A nanobody against a pigeon glutaredoxin-like protein

The starting design is a nanobody that lays its CDR2 loop along a strand of the target, a glutaredoxin-like protein from Columba livia, while CDR1, CDR3 and the framework touch neighboring surfaces. All structures and outcomes here are computed, and no affinity has been measured.

Target sequence: MVLCFLSRTLQLGRYSCSPLGRHLCSTSTNKPVLTLFTKKPCPLCDEAMEVLEPYKKRFVLQEVDITLPENSAWYDKYKYDIPVFHLNGKFLMKHQVDIQKFEDQLMKLELQDDGNQ

Starting nanobody: QVQLQESGGGLVQAGGSLRLSCAASGSSSKFFSMGWYRQAPGKQREFVAISINNPEVLAGSVKGRFTISRDNAKNTVYLQMNSLEPEDTAVYYCNVNDVDGEYWGQGTQVTVSA

Predicted structure:
């Protein structure tokens, strides 16, 4: 079964891309986006993602390979710090997953969206 | 020395629309994220929307009514607010991040009258 128009990881959220003469490749979601700054290979990144596996349905994963030429500014900033995580574009944690911090930030965003309690 | 110039706020009746803009200058690198937070009187600042150049993330309370877009050539982020409700009344703050740090605008007032 084809779950997505694009050849991307099977993350929750909607993906659409308009290939004809436009660079309008946009998605929108109300789940937080967790950005992992990584490289290949990165055993510490793999270990961090194992810790986050129970939470995978509560966020959309975005990976940024800092070794790619377009990411050279991130390479300069994070090359000694990976894995580095941003949540909704803001730095969250590095080296190891801080589960309490991660859960607190997820719950804060989720409670804001669900004001019916 | 990043500087943010917000515009587009004002007074509007319920059901109306506004478009906020935030133009950023002074960065030597591209912005990773650009977005909007808001703070109503007596409440804590809350997330509205952010663009990470695909995907865009919107708070559940504004999804379907608000959209976010950006023009990377102008370092400008936009918040299109449709079907405005009195509960949307707040000071709206631009938030941007580049590789060097996080930056906030001074805020623009949006007032939605019944």
């Amino acid at each position: 079964m084809v779950l997505c128009f694009l050849s991307r990881t099977l993350q929750l959220g909607r993906y659409s891309c308009s290939p004809l003469g436009r660079h309008l490749c946009s998605t929108s979601t109300n789940k937080p986006v967790l950005t992992l700054f990584t490289k290949k290979p990165c055993p510490l990144c793999d270990e961090a993602m194992e810790v986050l596996e129970p939470y995978k349905k509560r966020f959309v994963l975005q990976e940024v390979d800092i070794t790619l030429p377009e990411n050279s500014a991130w390479y300069d900033k994070y090359k000694y710090d990976i894995p580095v995580f941003h949540l909704n574009g803001k730095f969250l944690m590095k080296h190891q997953v801080d589960i309490q911090k991660f859960e607190d930030q997820l719950m804060k965003l989720e409670l804001q969206d669900d004001g019916n309690q | 020395q990043v500087q943010l110039q917000e515009s587009g706020g004002g007074l509007v009746q319920a059901g109306g629309s506004l478009r906020l803009s935030c133009a950023a200058s002074g960065s030597s690198s591209k912005f990773f994220s650009m977005g909007w937070y808001r703070q109503a009187p007596g409440k804590q600042r809350e997330f509205v929307a952010i663009s990470i150049n695909n995907p865009e993330v919107l708070a559940g309370s504004v999804k379907g009514r608000f959209t976010i877009s950006r023009d990377n050539a102008k370092n400008t982020v936009y918040l299109q607010m449709n079907s405005l409700e009195p509960e949307d009344t707040a000071v709206y703050y631009c938030n941007v991040n580049d590789v060097d740090g996080e930056y906030w605008g001074q805020g623009t007032q949006v007032t939605v009258s019944a």

Numbering runs sequentially along each chain, without an antibody scheme. The binder's Glu56 and Leu58 pair backbone to backbone with the target's Thr27 to Thr29 stretch. Binder Phe32 rests on target Thr35, Phe37, Trp74 and Gly89, and binder Val99 meets the helix bearing Trp74. Each design is made from the best so far, the incumbent, and compared with it. Substitutions are always in the binder.

The first design has lysine in place of Ser33, serine in place of Pro55 and asparagine in place of Asp100. Owing to these substitutions, the predicted complex weakens sharply. Ser33 had hydrogen-bonded to the backbone of target Gly89, Pro55 lay against target Thr27, and Asp100 grazed target Lys77. The variant has no reliable placement, and the blame cannot be divided.

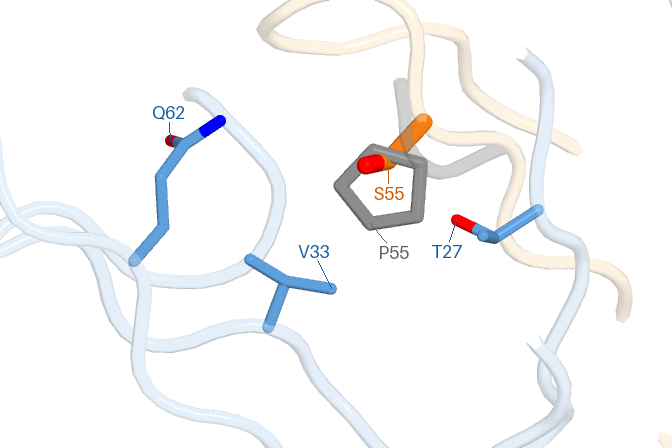
Serine in place of Pro55, overlaid on the earlier pose near Thr27, Val33 and Gln62, with the old side chain gray, the new one orange and target residues blue. Throughout, dashed lines are the polar contacts of just the one model drawn; only those that persist from model to model count as bonds in the text.

Upon putting threonine in place of Leu58, tryptophan in place of Ala59 and leucine in place of Glu102, the complex is predicted to form far less readily. No convincing pose emerges. Leucine cannot keep Glu102's salt bridge to target Lys90, and the other changes fall at or beside the backbone pairing with target Thr29, so any of them could matter.

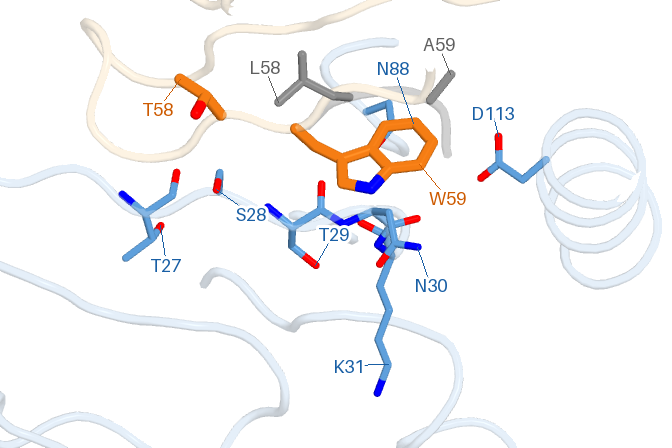
Tryptophan in place of Ala59 and threonine in place of Leu58, overlaid on the earlier pose near target Thr29, Asn30 and Asp113.

Arginine in place of Asn97 makes predicted binding little different. Where asparagine only brushed target Gly89 and Lys90, arginine presses against both and hydrogen-bonds to the backbone of target Asn88. However, the binder's Glu102 salt bridge and Ser33 hydrogen bond disappear, so gains and losses may cancel.

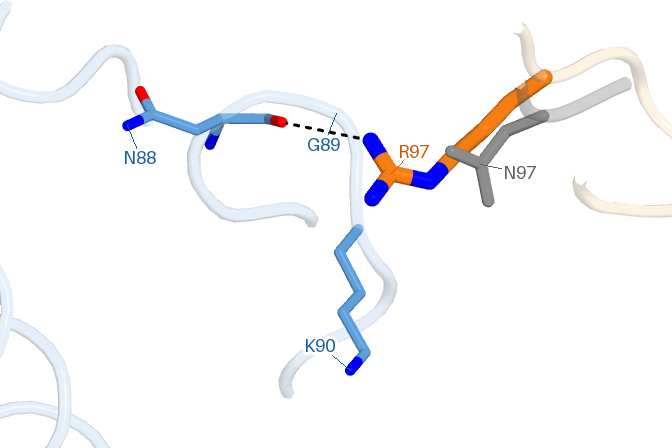
Arginine in place of Asn97, with target Asn88, Gly89 and Lys90.

With proline in place of Glu56, the modelled interaction loses much of its strength against the incumbent. Glu56 made backbone hydrogen bonds with target Thr27 and Thr29, and the variant finds no dependable pose. Proline lacks an amide hydrogen and restricts the backbone, which probably spoils this strand pairing.

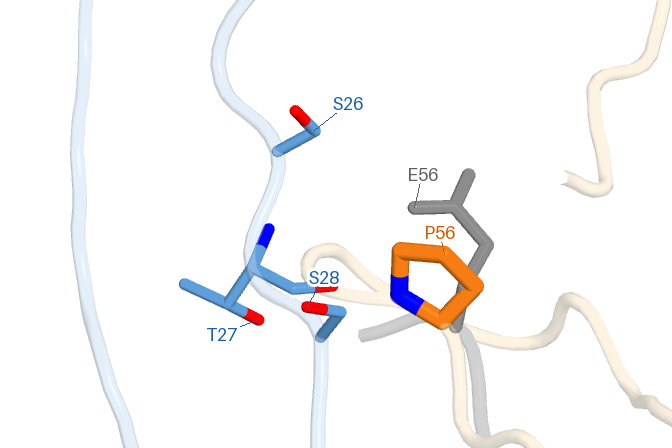
Proline in place of Glu56, overlaid on the earlier pose beside target Ser26, Thr27 and Ser28.

For the design with arginine in place of Ser33, threonine in place of Glu56 and serine in place of Val99, the interface is predicted to bind far worse. The original residues held the target at Gly89, along the strand and on the Trp74 helix. With all three sites altered and no trustworthy pose, the cause remains open.

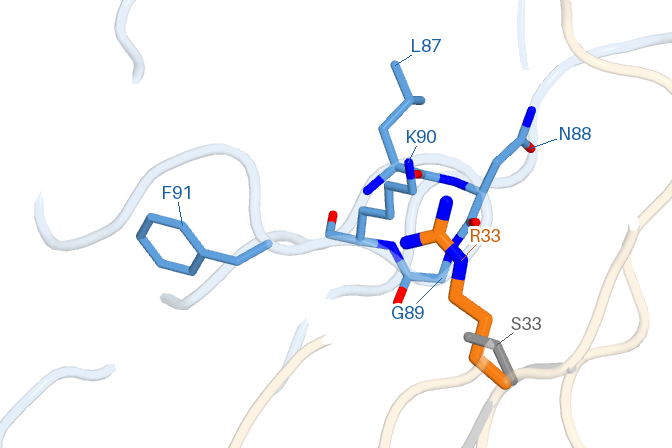
Arginine in place of Ser33, overlaid on the earlier pose near target Asn88, Gly89 and Lys90.

Given tyrosine in place of Ser33, the binder is expected to bind about as before. Serine's bond to the target Gly89 backbone gives way to a hydrogen bond with target His86 and packing against both residues, while a few contacts elsewhere lapse. There is evidently room for a ring here, without a net gain.

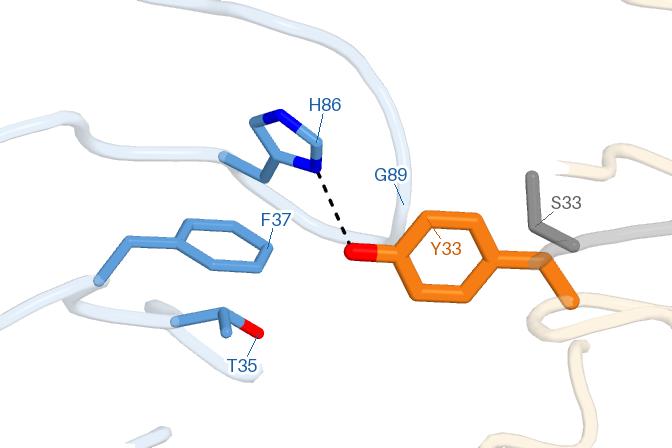
Tyrosine in place of Ser33, with target Thr35, Phe37, His86 and Gly89.

Owing to glutamine in place of Glu102, the modelled complex weakens, and its pose becomes uncertain. Glutamine is close to glutamate in size but uncharged, so it cannot form the salt bridge with target Lys90. That suggests the negative charge is useful here.

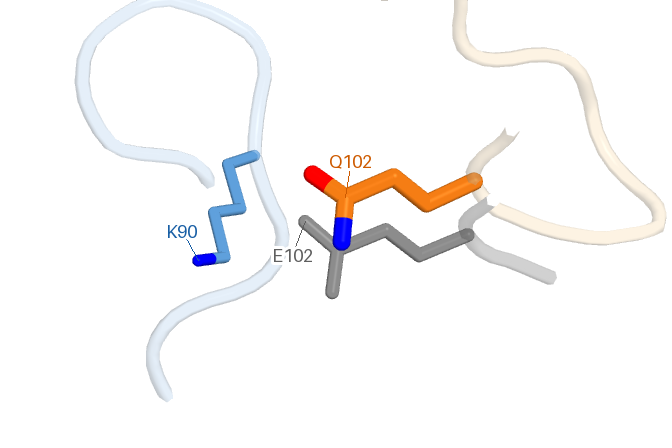
Glutamine in place of Glu102, with target Lys90.

Upon putting lysine in place of Pro55, the complex is predicted to form about as readily. The contact moves from target Thr27 to Val33, which lysine's hydrocarbon stem can lie against, and a few other contacts drop away. Proline appears dispensable, but the starting design remains the incumbent.

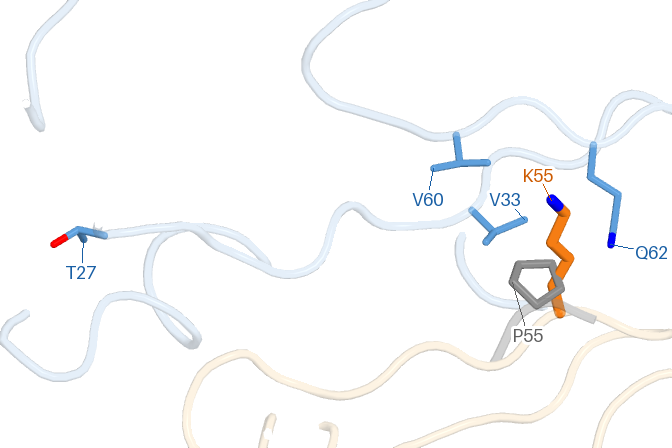
Lysine in place of Pro55, with target Thr27, Val33, Val60 and Gln62.

Leucine in place of Asn53 makes predicted binding much stronger. Asparagine had no lasting contact with the target. Now the pose shifts, the backbone at 53 hydrogen-bonds to target Gln62, and binder Ile52 and Pro55 also engage that residue, while Ser33 loses its bond to target Gly89. Since leucine's new contact is through its backbone, it may act by changing how CDR2 settles. This design becomes the incumbent.

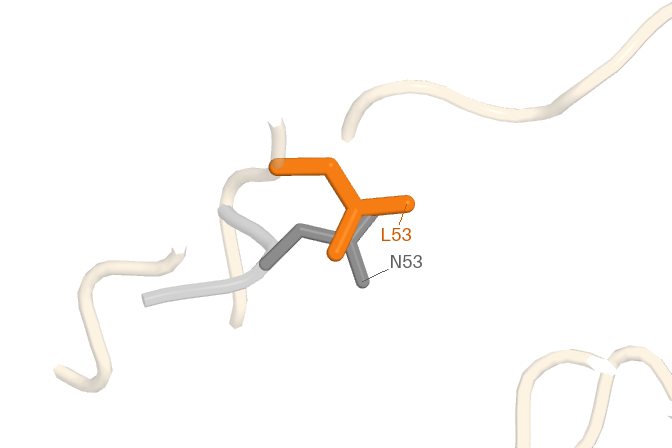
Leucine in place of Asn53, with no target residue close enough to be drawn.

With phenylalanine in place of Ser29, isoleucine in place of Pro55 and proline in place of Val99, the modelled interaction gains strength over the incumbent. Phe29 reaches target Ala73, where serine had no stable contact. Ile55 gives up a backbone bond to target Gln62 but lies against both it and Val33. Pro99 keeps valine's contacts with target Ala73 and Trp74 and the backbone bond to Lys77, though not the packing on Lys77. The pose moves again. Better nonpolar coverage may explain the gain, but no single substitution can claim it, and all three are carried forward.

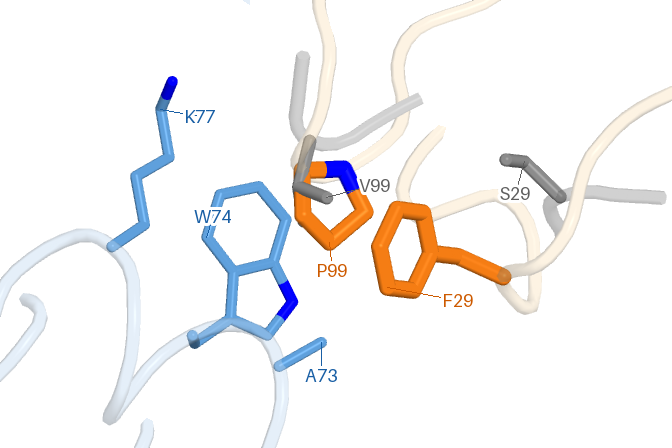
Proline in place of Val99 and phenylalanine in place of Ser29, with target Ala73, Trp74 and Lys77.

For the design with serine in place of Phe32, the interface is predicted to bind worse. The ring covered target Thr35, Phe37, Trp74, His86 and Gly89, whereas serine keeps no regular contact. A small polar side chain presumably leaves this partly aromatic patch unfilled.

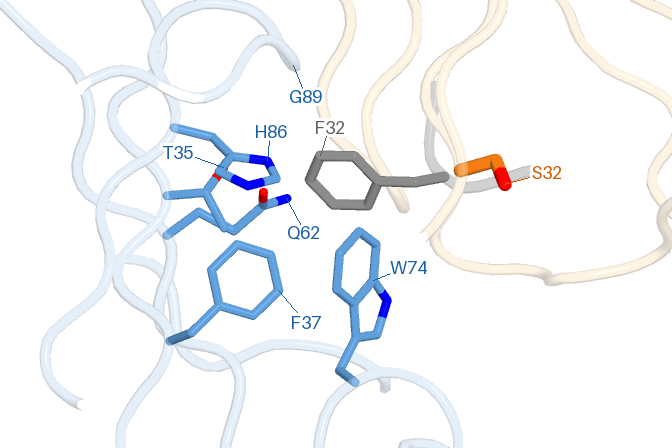
Serine in place of Phe32, with target Thr35, Phe37, Trp74 and His86.

Given asparagine in place of Phe32, methionine in place of Asn54 and asparagine in place of Ile55, the binder is expected to bind far less readily. Asn32 loses hold of the aromatic patch. Met54 preserves the backbone bond with target Thr27, and Asn55 trades packing on target Val33 and Gln62 for a hydrogen bond to Thr27. Losing two nonpolar contacts is a plausible cause, although the effects are not separated.

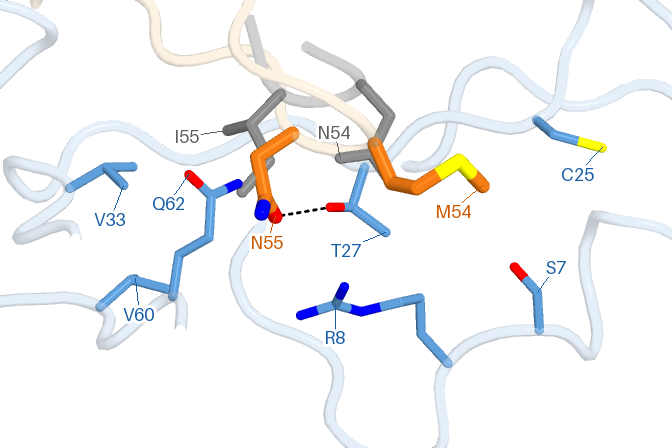
Methionine in place of Asn54 and asparagine in place of Ile55, with target Thr27, Val33 and Gln62.

Owing to leucine in place of Asn97, the predicted complex strengthens. Asparagine hardly reached target Gly89 and Lys90, but leucine lies against target Trp74, and binder Ile52 picks up Gly89. A nonpolar side chain likely suits the tryptophan ring, a contact that arginine did not make in the earlier setting. This is the new incumbent.

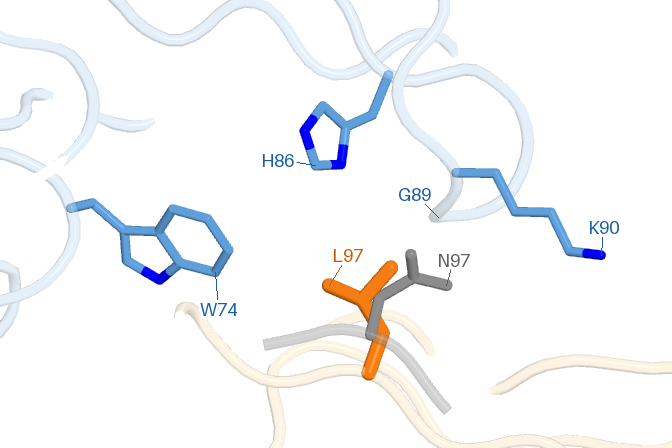
Leucine in place of Asn97, with target Trp74, His86, Gly89 and Lys90.

Upon putting histidine in place of Ser33, leucine in place of Ile52 and proline in place of Glu56, the complex is predicted to form far less readily, with no credible pose. Ser33 was only skimming the target, while Ile52 touched target Val33, Asn88 and Gly89. Proline at 56 was very damaging alone and could suffice here, so little is learned about the other two.

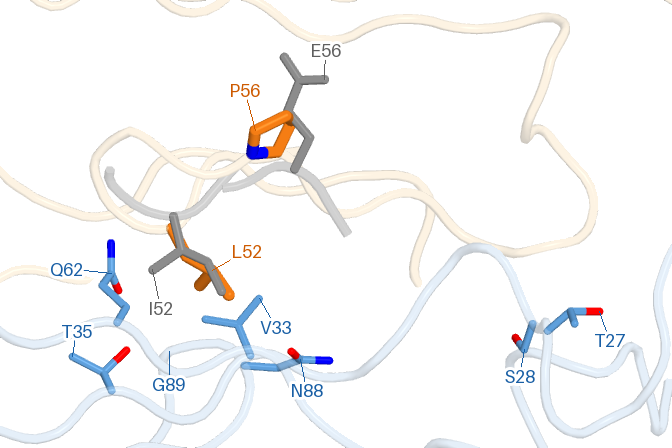
Leucine in place of Ile52 and proline in place of Glu56, overlaid on the earlier pose near target Thr27, Val33 and Asn88.

Aspartate in place of Asn54 makes computed binding much the same. The backbone bond with target Thr27 survives, and a hydrogen bond to target Gln62 appears without clear benefit. The backbone may be what counts here, and Asn54 stays.

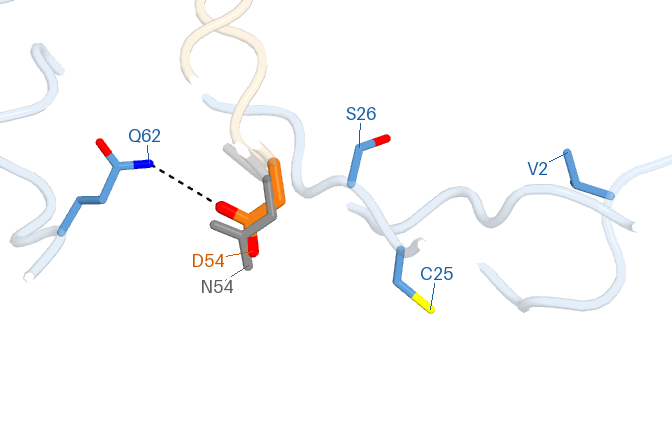
Aspartate in place of Asn54, with target Val2, Cys25, Ser26 and Gln62.

With methionine in place of Glu56, tryptophan in place of Val57 and lysine in place of Leu58, the modelled interaction loses a great deal of strength against the incumbent. Met56 keeps the strand pairing but drops the hydrogen bond to target Ser26. Trp57 leaves valine's partner, target Val33, and spreads over target Thr29 to Pro32, Asn88 and Leu109. Lys58 loses the backbone bonds to target Thr29 and Asn30. The broad tryptophan contact may come at the expense of that pairing, though no substitution is isolated.

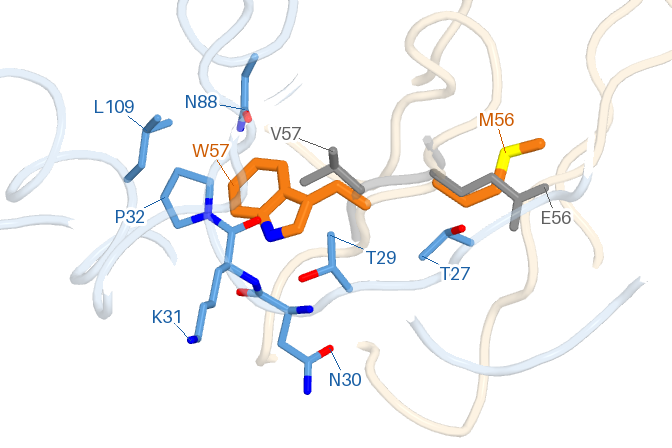
Tryptophan in place of Val57 and methionine in place of Glu56, with target Thr27, Thr29, Lys31 and Leu109.

For the design with leucine in place of Phe32, the interface is predicted to bind about equally well. Leucine lets go of target Thr35 and Gly89 but still meets Phe37 and Trp74. Set beside the serine result, this suggests that nonpolar bulk matters more than an aromatic ring. The incumbent keeps Phe32.

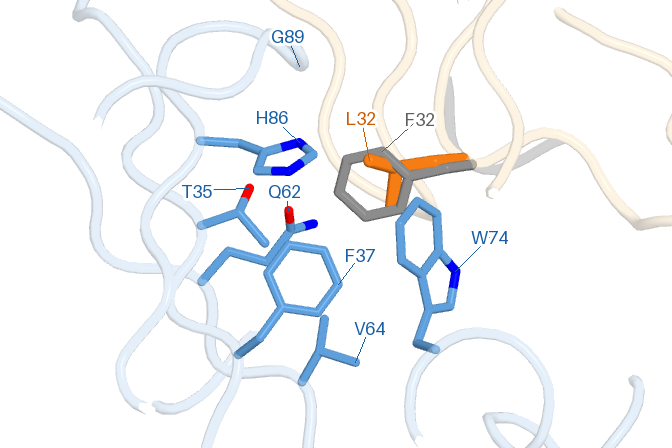
Leucine in place of Phe32, with target Thr35, Phe37, Trp74 and Gly89.

The best design overall carries Phe29, Leu53, Ile55, Leu97 and Pro99. It is predicted to bind far better than the start, with a confidently modelled interface.

Final nanobody: QVQLQESGGGLVQAGGSLRLSCAASGSSFKFFSMGWYRQAPGKQREFVAISILNIEVLAGSVKGRFTISRDNAKNTVYLQMNSLEPEDTAVYYCNVLDPDGEYWGQGTQVTVSA

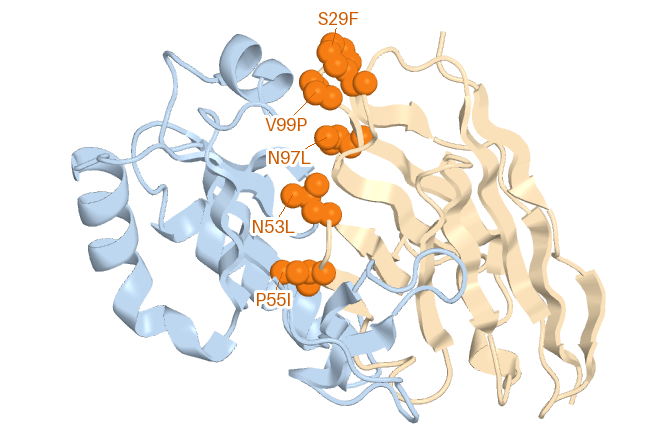
The final complex, with the target pale blue, the binder pale orange and side chains that differ from the start as orange spheres.

Against this target, the predictions favor a CDR2 backbone that pairs with target Thr27 and Thr29 through binder positions 54, 56 and 58. They favor leucine at 53, with the loop settled against target Gln62 and nonpolar residues at 52, 55 and 57 covering target Val33. Around target Phe37 and Trp74, they favor phenylalanine or leucine at 32 and leucine at 97. Phe29 and Pro99 fit the nearby helix, although their benefit is seen only together with Ile55. Glutamate is preferred at 102, opposite target Lys90.

The changes to avoid are proline at 56, a small polar residue at 32 and removal of the charge at 102, and rebuilding 56 to 58 together looks risky. Extra hydrogen bonds from 33, 54 or 97 bring no predicted gain by themselves, so the better prospect is to preserve the strand pairing and cover the target's nonpolar surface.